Designing an antibody Fv against NifZ

The target is NifZ from Magnetospirillum gryphiswaldense: MVEAEASELYGPPAFEPGEKVHSIREIRNDGTYPGLAMGEFLIHRGDVGYVKSVGTYLNRFYVYAIDFVDRGMLVGMRTHEIESLEQPQ

The starting Fv, numbered sequentially along each chain, is: VH: QVQLQQSGAELVRPGTSVKISCKASGYIFTNHAMGWVKQRPGHGLEWIGDIDPEDGETNYNEKFKGKATLTADTSSSTAYMQLSSLTSEDSAVYFCATVRLLHNYWGQGTTLTVSS VL: DIQMTQSSSSFSVSLGDRTTITCKASEDVSYFLAWFQQKPGNAPRLLISGTSLLLTGVPSRFSGSGSGKDYTLSITSLQTEDVATYYCQQDLSLPLTFGGGTKLEIK

The two are predicted to dock like this:
């Protein structure tokens, strides 16, 4: 898992700015999200958001800034924590 | 709330070493790499390197290889930077900062003065 | 290494005016560009990441734009608390590199 994701920077980001996505993970505040206590939920599985920007974490993997519109929260997500809602299922 | 508390100012002689600490609180220390930045008047900000506290992996700016050594102690949630073979060029303010895409947090800075 | 150049090292601006600060990369940084604000005696503060993403708590009078090698930070209706030095930083590749900084002063 980690080895495959470590190679992801050899290709383009899996998601583009403006793309509609949803979370496939439950995400808790590890303390770094301001205004909420450590351990509080930030994002629940199924929460919908839009990609606002793409960054990298120390040249290791992509991090996506996701605007979770119904929560009013901007949260950084990894590739394996979200799925596109713009592709046919 | 996140706090990065750095060790106090240092006044040292050339040719010696110093170890600057950065104690983290308010977040899960092992979830985020810790970066180090040098600031001198007229030279702006220089990235020194970073360390992942979870596995101890480091990245160094080539300019600082052999000068800086980054370590982390997960039991005390403290990151360290050792600077060796000090010269007047090492006199600066040094910051630790969390490495992340969105929110990042900085220590208050540690002033190092290398004086003969 | 990717060099980041801020051509203006300092300038004076009137309160309430619009100003822009420019940053040029030696290579295409593909929107991996951040802006930091630093006031005297303090650590830098991240204002903008990903070229244009304004962080929580940053006043809406700040904005960022650009592409390729050329990026800008804009401040509309300049306030006294905006007196600071502003740094760009690329985070596309290691080593992470900063611009030389642009100091804003009030006339």
């Amino acid at each position: 898992m980690v080895e495959a994701e470590a190679s992801e920077l050899y290709g383009p980001p899996a998601f583009e700015p403006g793309e509609k996505v949803h979370s496939i993970r439950e995400i808790r505040n590890d303390g770094t999200y301001p205004g909420l206590a450590m351990g509080e939920f930030l994002i629940h599985r199924g929460d919908v958001g839009y990609v606002k920007s793409v960054g990298t974490y120390l040249n290791r993997f992509y991090v996506y800034a996701i605007d979770f519109v119904d929560r009013g929260m901007l949260v950084g997500m990894r590739t394996h924590e979200i799925e596109s809602l713009e592709q046919p299922q | 709330q996140v706090q990065l508390q750095q060790s106090g100012a240092e006044l040292v002689r050339p040719g010696t070493s110093v170890k600057i600490s950065c104690k983290a609180s308010g977040y899960i220390f092992t979830n985020h790499a810790m970066g180090w930045v040098k600031q001198r008047p007229g030279h702006g900000l220089e990235w020194i390197g970073d360390i992942d506290p979870e596995d101890g992996e480091t990245n160094y700016n080539e300019k600082f290889k052999g000068k800086a050594t980054l370590t982390a102690d997960t039991s005390s949630s403290t990151a360290y930077m050792q600077l060796s073979s000090l010269t007047s060029e090492d006199s600066a303010v040094y910051f630790c900062a969390t490495v992340r895409l969105l929110h990042n947090y900085w220590g208050q800075g540690t002033t190092l003065t290398v004086s003969s | 290494d990717i060099q980041m150049t801020q051509s203006s090292s300092s300038f004076s601006v009137s309160l309430g005016d619009r100003t822009t600060i420019t940053c040029k990369a030696s290579e295409d940084v593909s929107y991996f560009l951040a802006w930091f604000q630093q006031k005297p005696g303090n650590a830098p503060r991240l204002l903008i990441s990903g070229t244009s993403l304004l962080l929580t708590g940053v006043p809406s009078r700040f904005s960022g734009s650009g592409s390729g090698k050329d990026y800008t930070l804009s401040i509309t209706s300049l306030q006294t608390e905006d007196v600071a030095t502003y740094y760009c930083q690329q985070d596309l590749s290691l080593p992470l590199t900063f611009g030389g900084g642009t100091k804003l002063e009030i006339k």

Every structure and binding outcome described here is computed rather than measured.

1. When it comes to heavy-chain R100S and L101Y, predicted binding gets better. In CDR-H3, L101 rests on target V63 and A65. Tyrosine keeps A65, spreads over target S53 to G55 and hydrogen-bonds to S53 and the V54 backbone, suggesting that a ring with a polar tip suits this strand. Position 100 makes no steady contact either way. Both changes enter the template, the best design so far and the basis of each new variant.

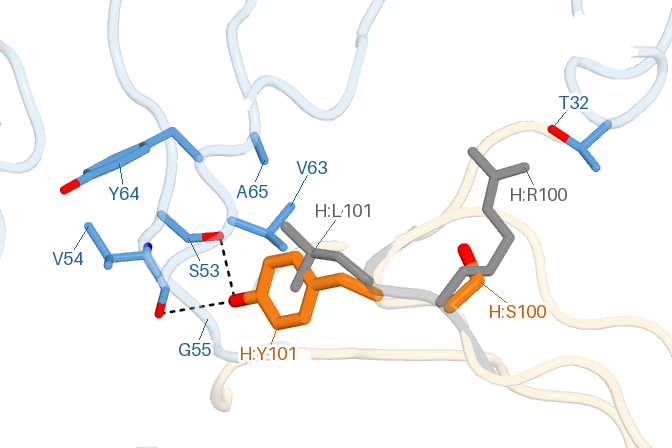
Heavy-chain L101Y and R100S near target S53 to G55, with old side chains gray, new ones orange and target residues blue. Each close-up shows one of several predicted models, with close polar atoms joined by dashes; the text counts only contacts that most of the models share.

2. It seems that the variant with heavy-chain Y27D, Y101W and Y105H and light-chain F32W binds far less strongly than the template in the prediction. All four changes replace aromatic residues lying against the target, around G31 and T32 or along S53 to T56. No reliable binding arrangement emerges, so the cause cannot be located.

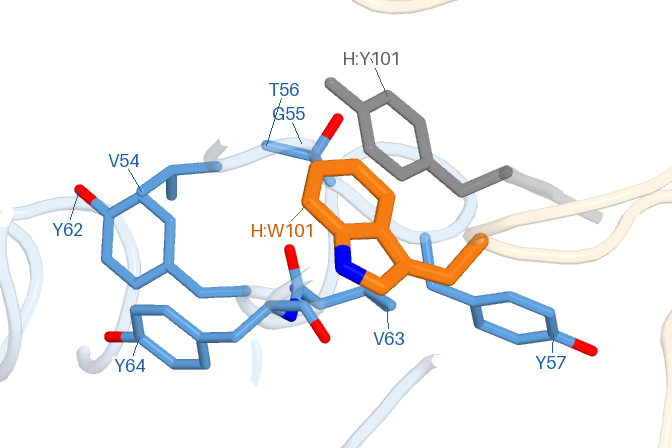
Heavy-chain Y101W, laid onto the template's pose, near target V54 to Y57.

3. Here heavy-chain A33M, N59F and H103M and light-chain L54R are examined. Predicted binding is diminished. Heavy-chain position 33 loses its backbone hydrogen bond to target Y57, and M103 gives up the histidine's contacts with target Y33 and P34. New packing of heavy-chain F59 against target L58 and R60 apparently does not compensate.

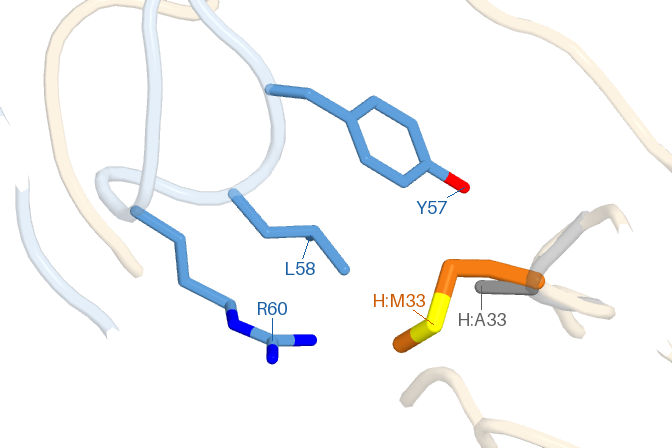
Heavy-chain A33M beside target Y57, L58 and R60.

4. With light-chain L53D and L92F, modelled binding gets worse. The aspartate gains a salt bridge to target K52 and a hydrogen bond to S53, but abandons target L74, while light-chain position 92 still only grazes the target. Polar bonds may not repay the cost of stripping water from a charge here.

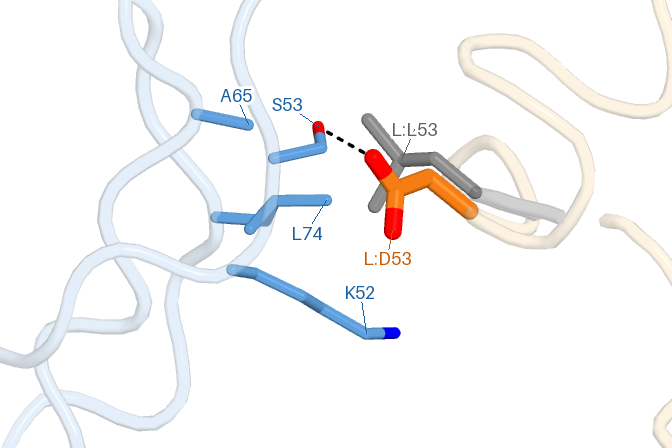
Light-chain L53D beside target K52, S53 and L74.

5. The variant with heavy-chain G26R, Y27K and E57K is predicted to bind far less strongly than the template. It adds positive charge and removes the ring that covers target G31 and T32. That loss may matter, but the modelled complex is too uncertain to show it.

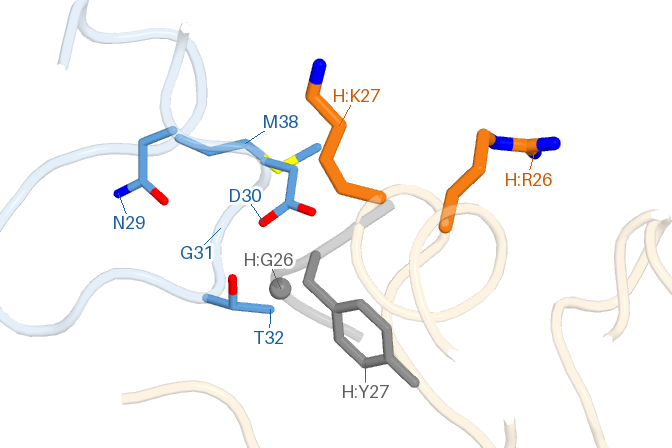
Heavy-chain Y27K and G26R, laid onto the template's pose, near target D30 to T32.

6. Here heavy-chain I28T and N59G and light-chain L94S are examined. Predicted binding is enhanced, and the template takes all three. Heavy-chain T28 keeps the backbone hydrogen bond to target D30 without pressing a greasy side chain against that acid, which may help. Light-chain S94 settles against target N59, and light-chain D91 gains a backbone hydrogen bond to target T56, although heavy-chain D52 loses its salt bridge to target R60.

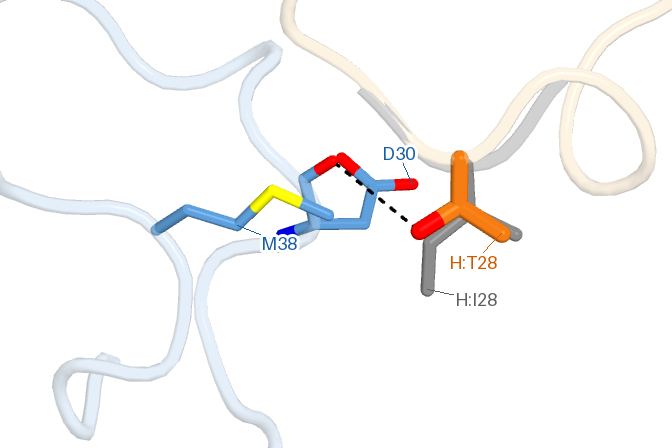
Heavy-chain I28T beside target D30 and M38.

7. When it comes to heavy-chain V99I and light-chain F32G and S94T, predicted binding gets worse. Glycine removes the ring covering target V54 to T56, and isoleucine meets target Y57 more loosely than valine. The lost packing probably outweighs the threonine's new hydrogen bond to target N59.

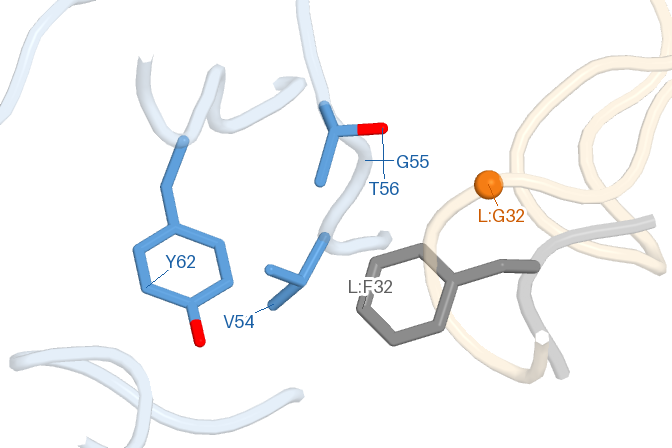
Light-chain F32G beside target V54 to T56.

8. The variant with heavy-chain N31L and light-chain G50N and D91V is expected to bind far less strongly than the template. Leucine cannot reproduce the asparagine's hydrogen bond to target D30. Light-chain N50 bonds to target S53 and V54, perhaps competing with heavy-chain Y101, which loses contacts there. Light-chain V91 retains the backbone bond to target T56.

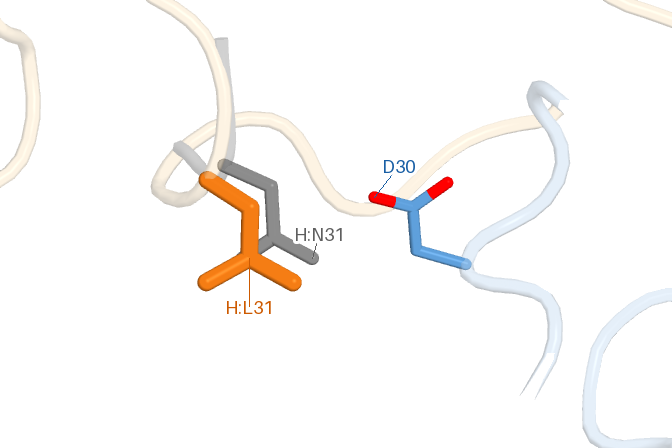
Heavy-chain N31L beside target D30.

9. Here heavy-chain G26H, Y27N and A33V and light-chain F32Y are examined. Computed binding is greatly diminished. The Fv shifts, and CDR-H1 loses its packing against target G31 and T32 along with hydrogen bonds to D30 and Y57. New bonds from light-chain Y32 to target T56 seem a poor exchange for this anchorage.

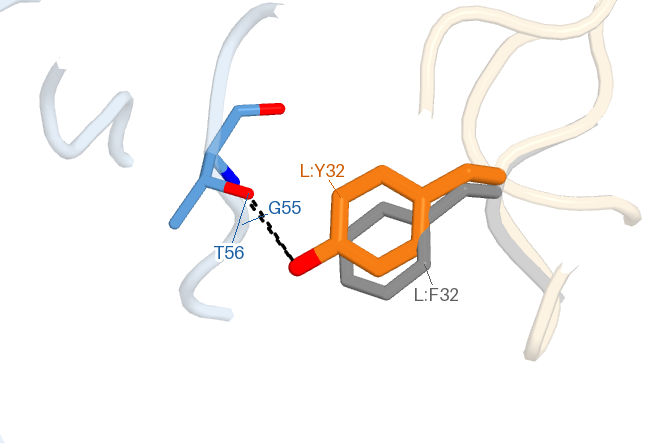
Light-chain F32Y near target G55 and T56, with the template laid onto the new pose.

10. With heavy-chain A33F and G59N and light-chain L92K and P95Q, predicted binding gets better, and this variant becomes the template. Heavy-chain F33 keeps the backbone bond to target Y57 while spreading over Y57, L58 and R60, a surface that plausibly suits a broad ring. Light-chain K92 makes a backbone hydrogen bond to target N59, whereas the restored heavy-chain N59 and light-chain Q95 make little or no contact. As the Fv repositions, heavy-chain D50 pairs with target R60, heavy-chain S100 bonds to target T32, and heavy-chain Y101 leaves target S53 for a patch around F61. No single change can be credited.

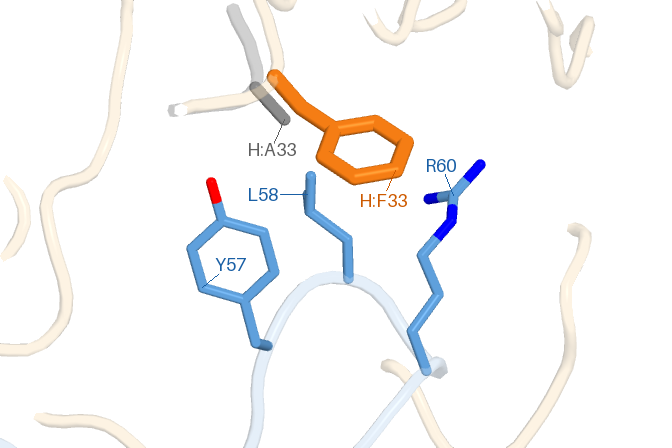
Heavy-chain A33F beside target Y57, L58 and R60.

11. It seems that the heavy-chain V99W and H103F variant binds far less strongly than the template in the prediction. Tryptophan forfeits the backbone bond to target Y57, and phenylalanine lacks the ring nitrogens with which histidine can bond to the target T32 backbone. The Fv moves, perhaps to accommodate the added bulk.

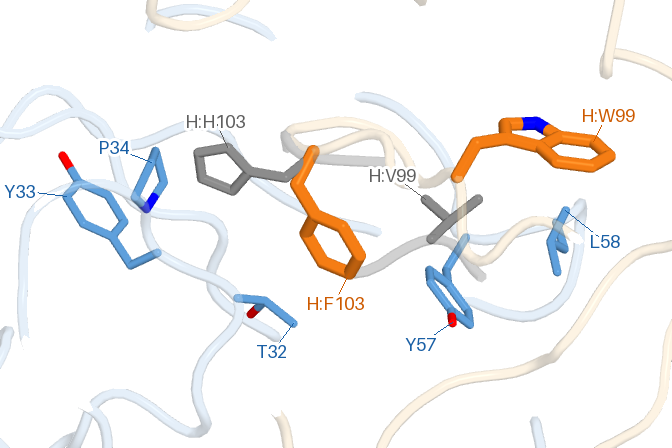
Heavy-chain H103F and V99W near target T32, P34, Y57 and L58.

12. Here heavy-chain F33P and L102F and light-chain F32M are examined. Predicted binding is sharply diminished. Proline, which has no backbone NH, loses the hydrogen bond to target Y57. Heavy-chain F102 leaves target L74 and V75 for V63 and Y64, and the methionine only brushes the target, so the damage may be spread across all three sites.

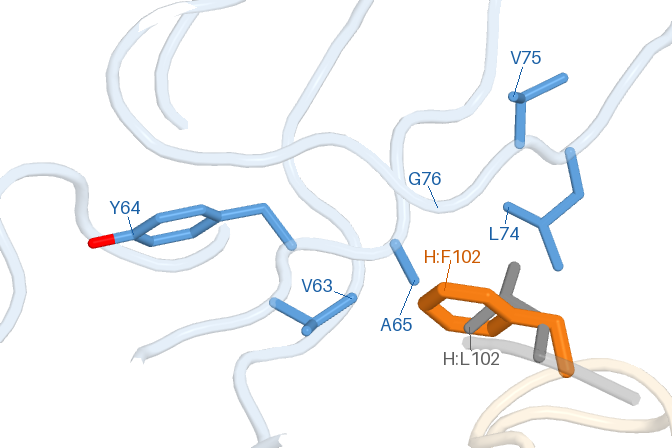
Heavy-chain L102F near target V63 to A65 and L74 to G76.

13. When it comes to heavy-chain G26V and D50T and light-chain L53F, modelled binding gets much worse. Threonine loses both the salt bridge to target R60 and the contact with L58. The other two positions keep their partners, making the missing acid a likely cause, although light-chain hydrogen bonds to target T56 also disappear.

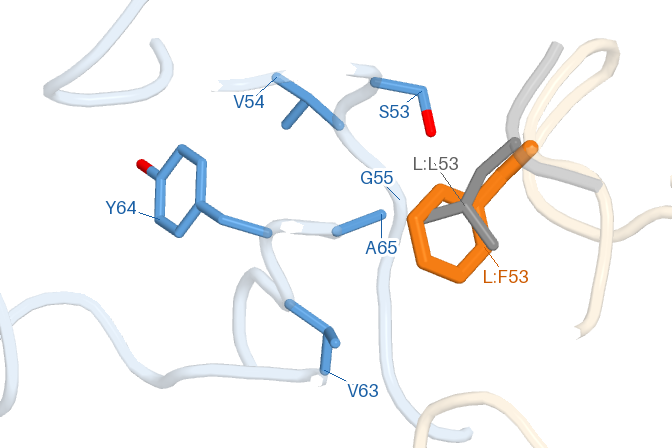
Light-chain L53F beside target S53 to G55 and A65.

14. The variant with heavy-chain L102W and H103P and light-chain S49N and L53Y is predicted to bind far less strongly than the template. Tryptophan only skims the patch around target L74, probably because it is too large. Proline and asparagine lose hydrogen bonds to the target backbone at T32 and T56, respectively, and tyrosine leaves target S53 to G55.

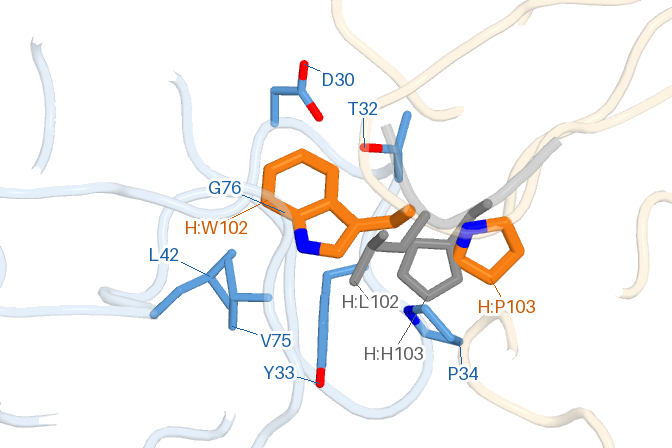
Heavy-chain L102W and H103P near target T32 to P34, V75 and G76.

15. Here heavy-chain V99E and Y101L and light-chain Y31R are examined. Computed binding is diminished, for reasons the contacts leave unclear. Glutamate still holds target Y57, leucine keeps most of the tyrosine's partners while trading target R78 for M77, and arginine makes no steady contact. Heavy-chain S100 does lose its bond to target T32.

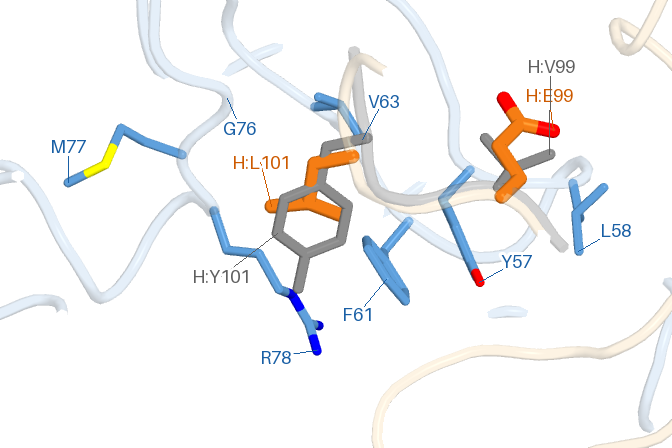
Heavy-chain Y101L and V99E near target Y57, F61, M77 and R78.

16. With heavy-chain T28W and L102I and light-chain F32W, predicted binding gets much worse. Heavy-chain W28 adds packing against target D30 and M38, but the isoleucine loses target A65 and G76, and light-chain W32 loses target L9. Because leucine and isoleucine are isomers, shape may matter as much as hydrophobicity at heavy-chain position 102.

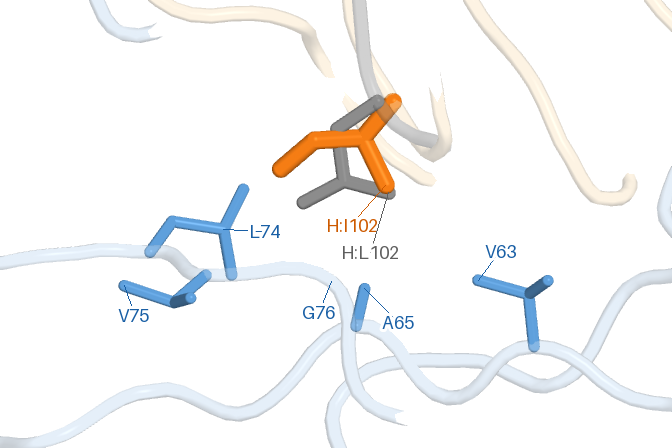
Heavy-chain L102I beside target A65 and L74 to G76.

17. The variant with heavy-chain L102H and Y105I and light-chain S49D and D91A is expected to bind far less strongly than the template. The Fv shifts, and the polar histidine leaves the nonpolar patch around target L74. Isoleucine loses the hydrogen bond to target T32, while the light-chain changes remove bonds to target T56, L58 and N59. Several anchors appear to fail together.

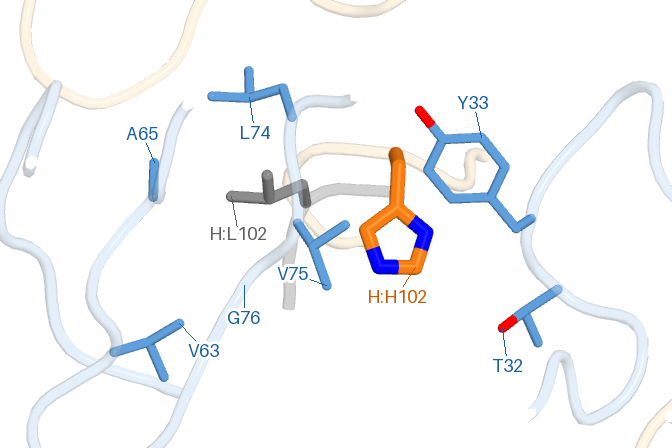
Heavy-chain L102H near target Y33, A65 and L74.

18. Here heavy-chain D50A and light-chain F32T are examined. Predicted binding is diminished. Alanine removes the salt bridge to target R60, and the small threonine cannot span target L9, T56 and Y62 as the ring does. Heavy-chain E57 now pairs with target R60, which may soften the loss.

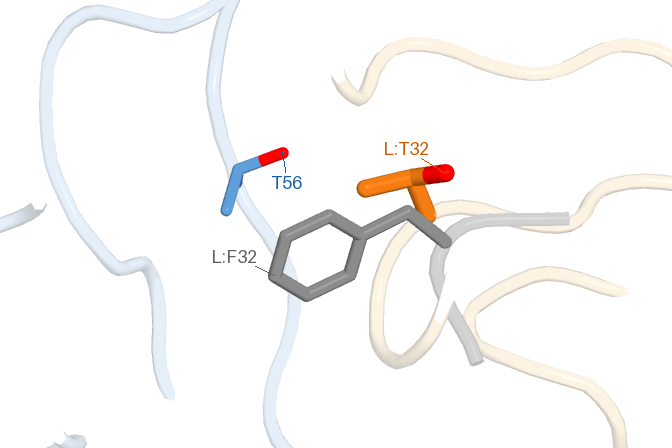
Light-chain F32T near target T56, with the template laid onto the new pose.

The best design is variant 10, predicted to bind far better than the start, with a confidently modelled interface. It carries heavy-chain I28T, A33F, R100S and L101Y and light-chain L92K, L94S and P95Q.

Its sequence is: VH: QVQLQQSGAELVRPGTSVKISCKASGYTFTNHFMGWVKQRPGHGLEWIGDIDPEDGETNYNEKFKGKATLTADTSSSTAYMQLSSLTSEDSAVYFCATVSYLHNYWGQGTTLTVSS VL: DIQMTQSSSSFSVSLGDRTTITCKASEDVSYFLAWFQQKPGNAPRLLISGTSLLLTGVPSRFSGSGSGKDYTLSITSLQTEDVATYYCQQDKSSQLTFGGGTKLEIK

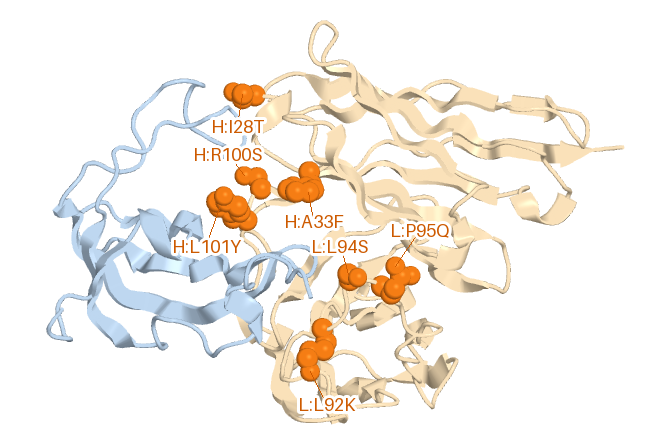
The final complex, with NifZ pale blue, the Fv pale orange and side chains that differ from the start as orange spheres.

The predictions favor a binder that holds both the target's D30 to P34 loop and its strands, although changes made in groups leave each position's role an inference. At that loop they favor heavy-chain residues that combine rings and hydrogen bonding: aromatic Y27, small polar T28 and S100, and N31, H32, H103 and Y105.

Around target Y57 to F61, they favor a compact V99, aromatic F33 and Y101 and acidic D50 in the heavy chain. The nonpolar patch at target A65 and L74 to G76 appears to want heavy-chain L102, since every variant replacing it fares far worse. From the light chain, they favor F32 and L53 for packing, and S49 and D91 for hydrogen bonds around target T56 to N59.

The predictions argue against stripping the ring from heavy-chain position 27, enlarging heavy-chain V99 or L102, removing the acid facing target R60, or replacing light-chain F32, even with another aromatic residue.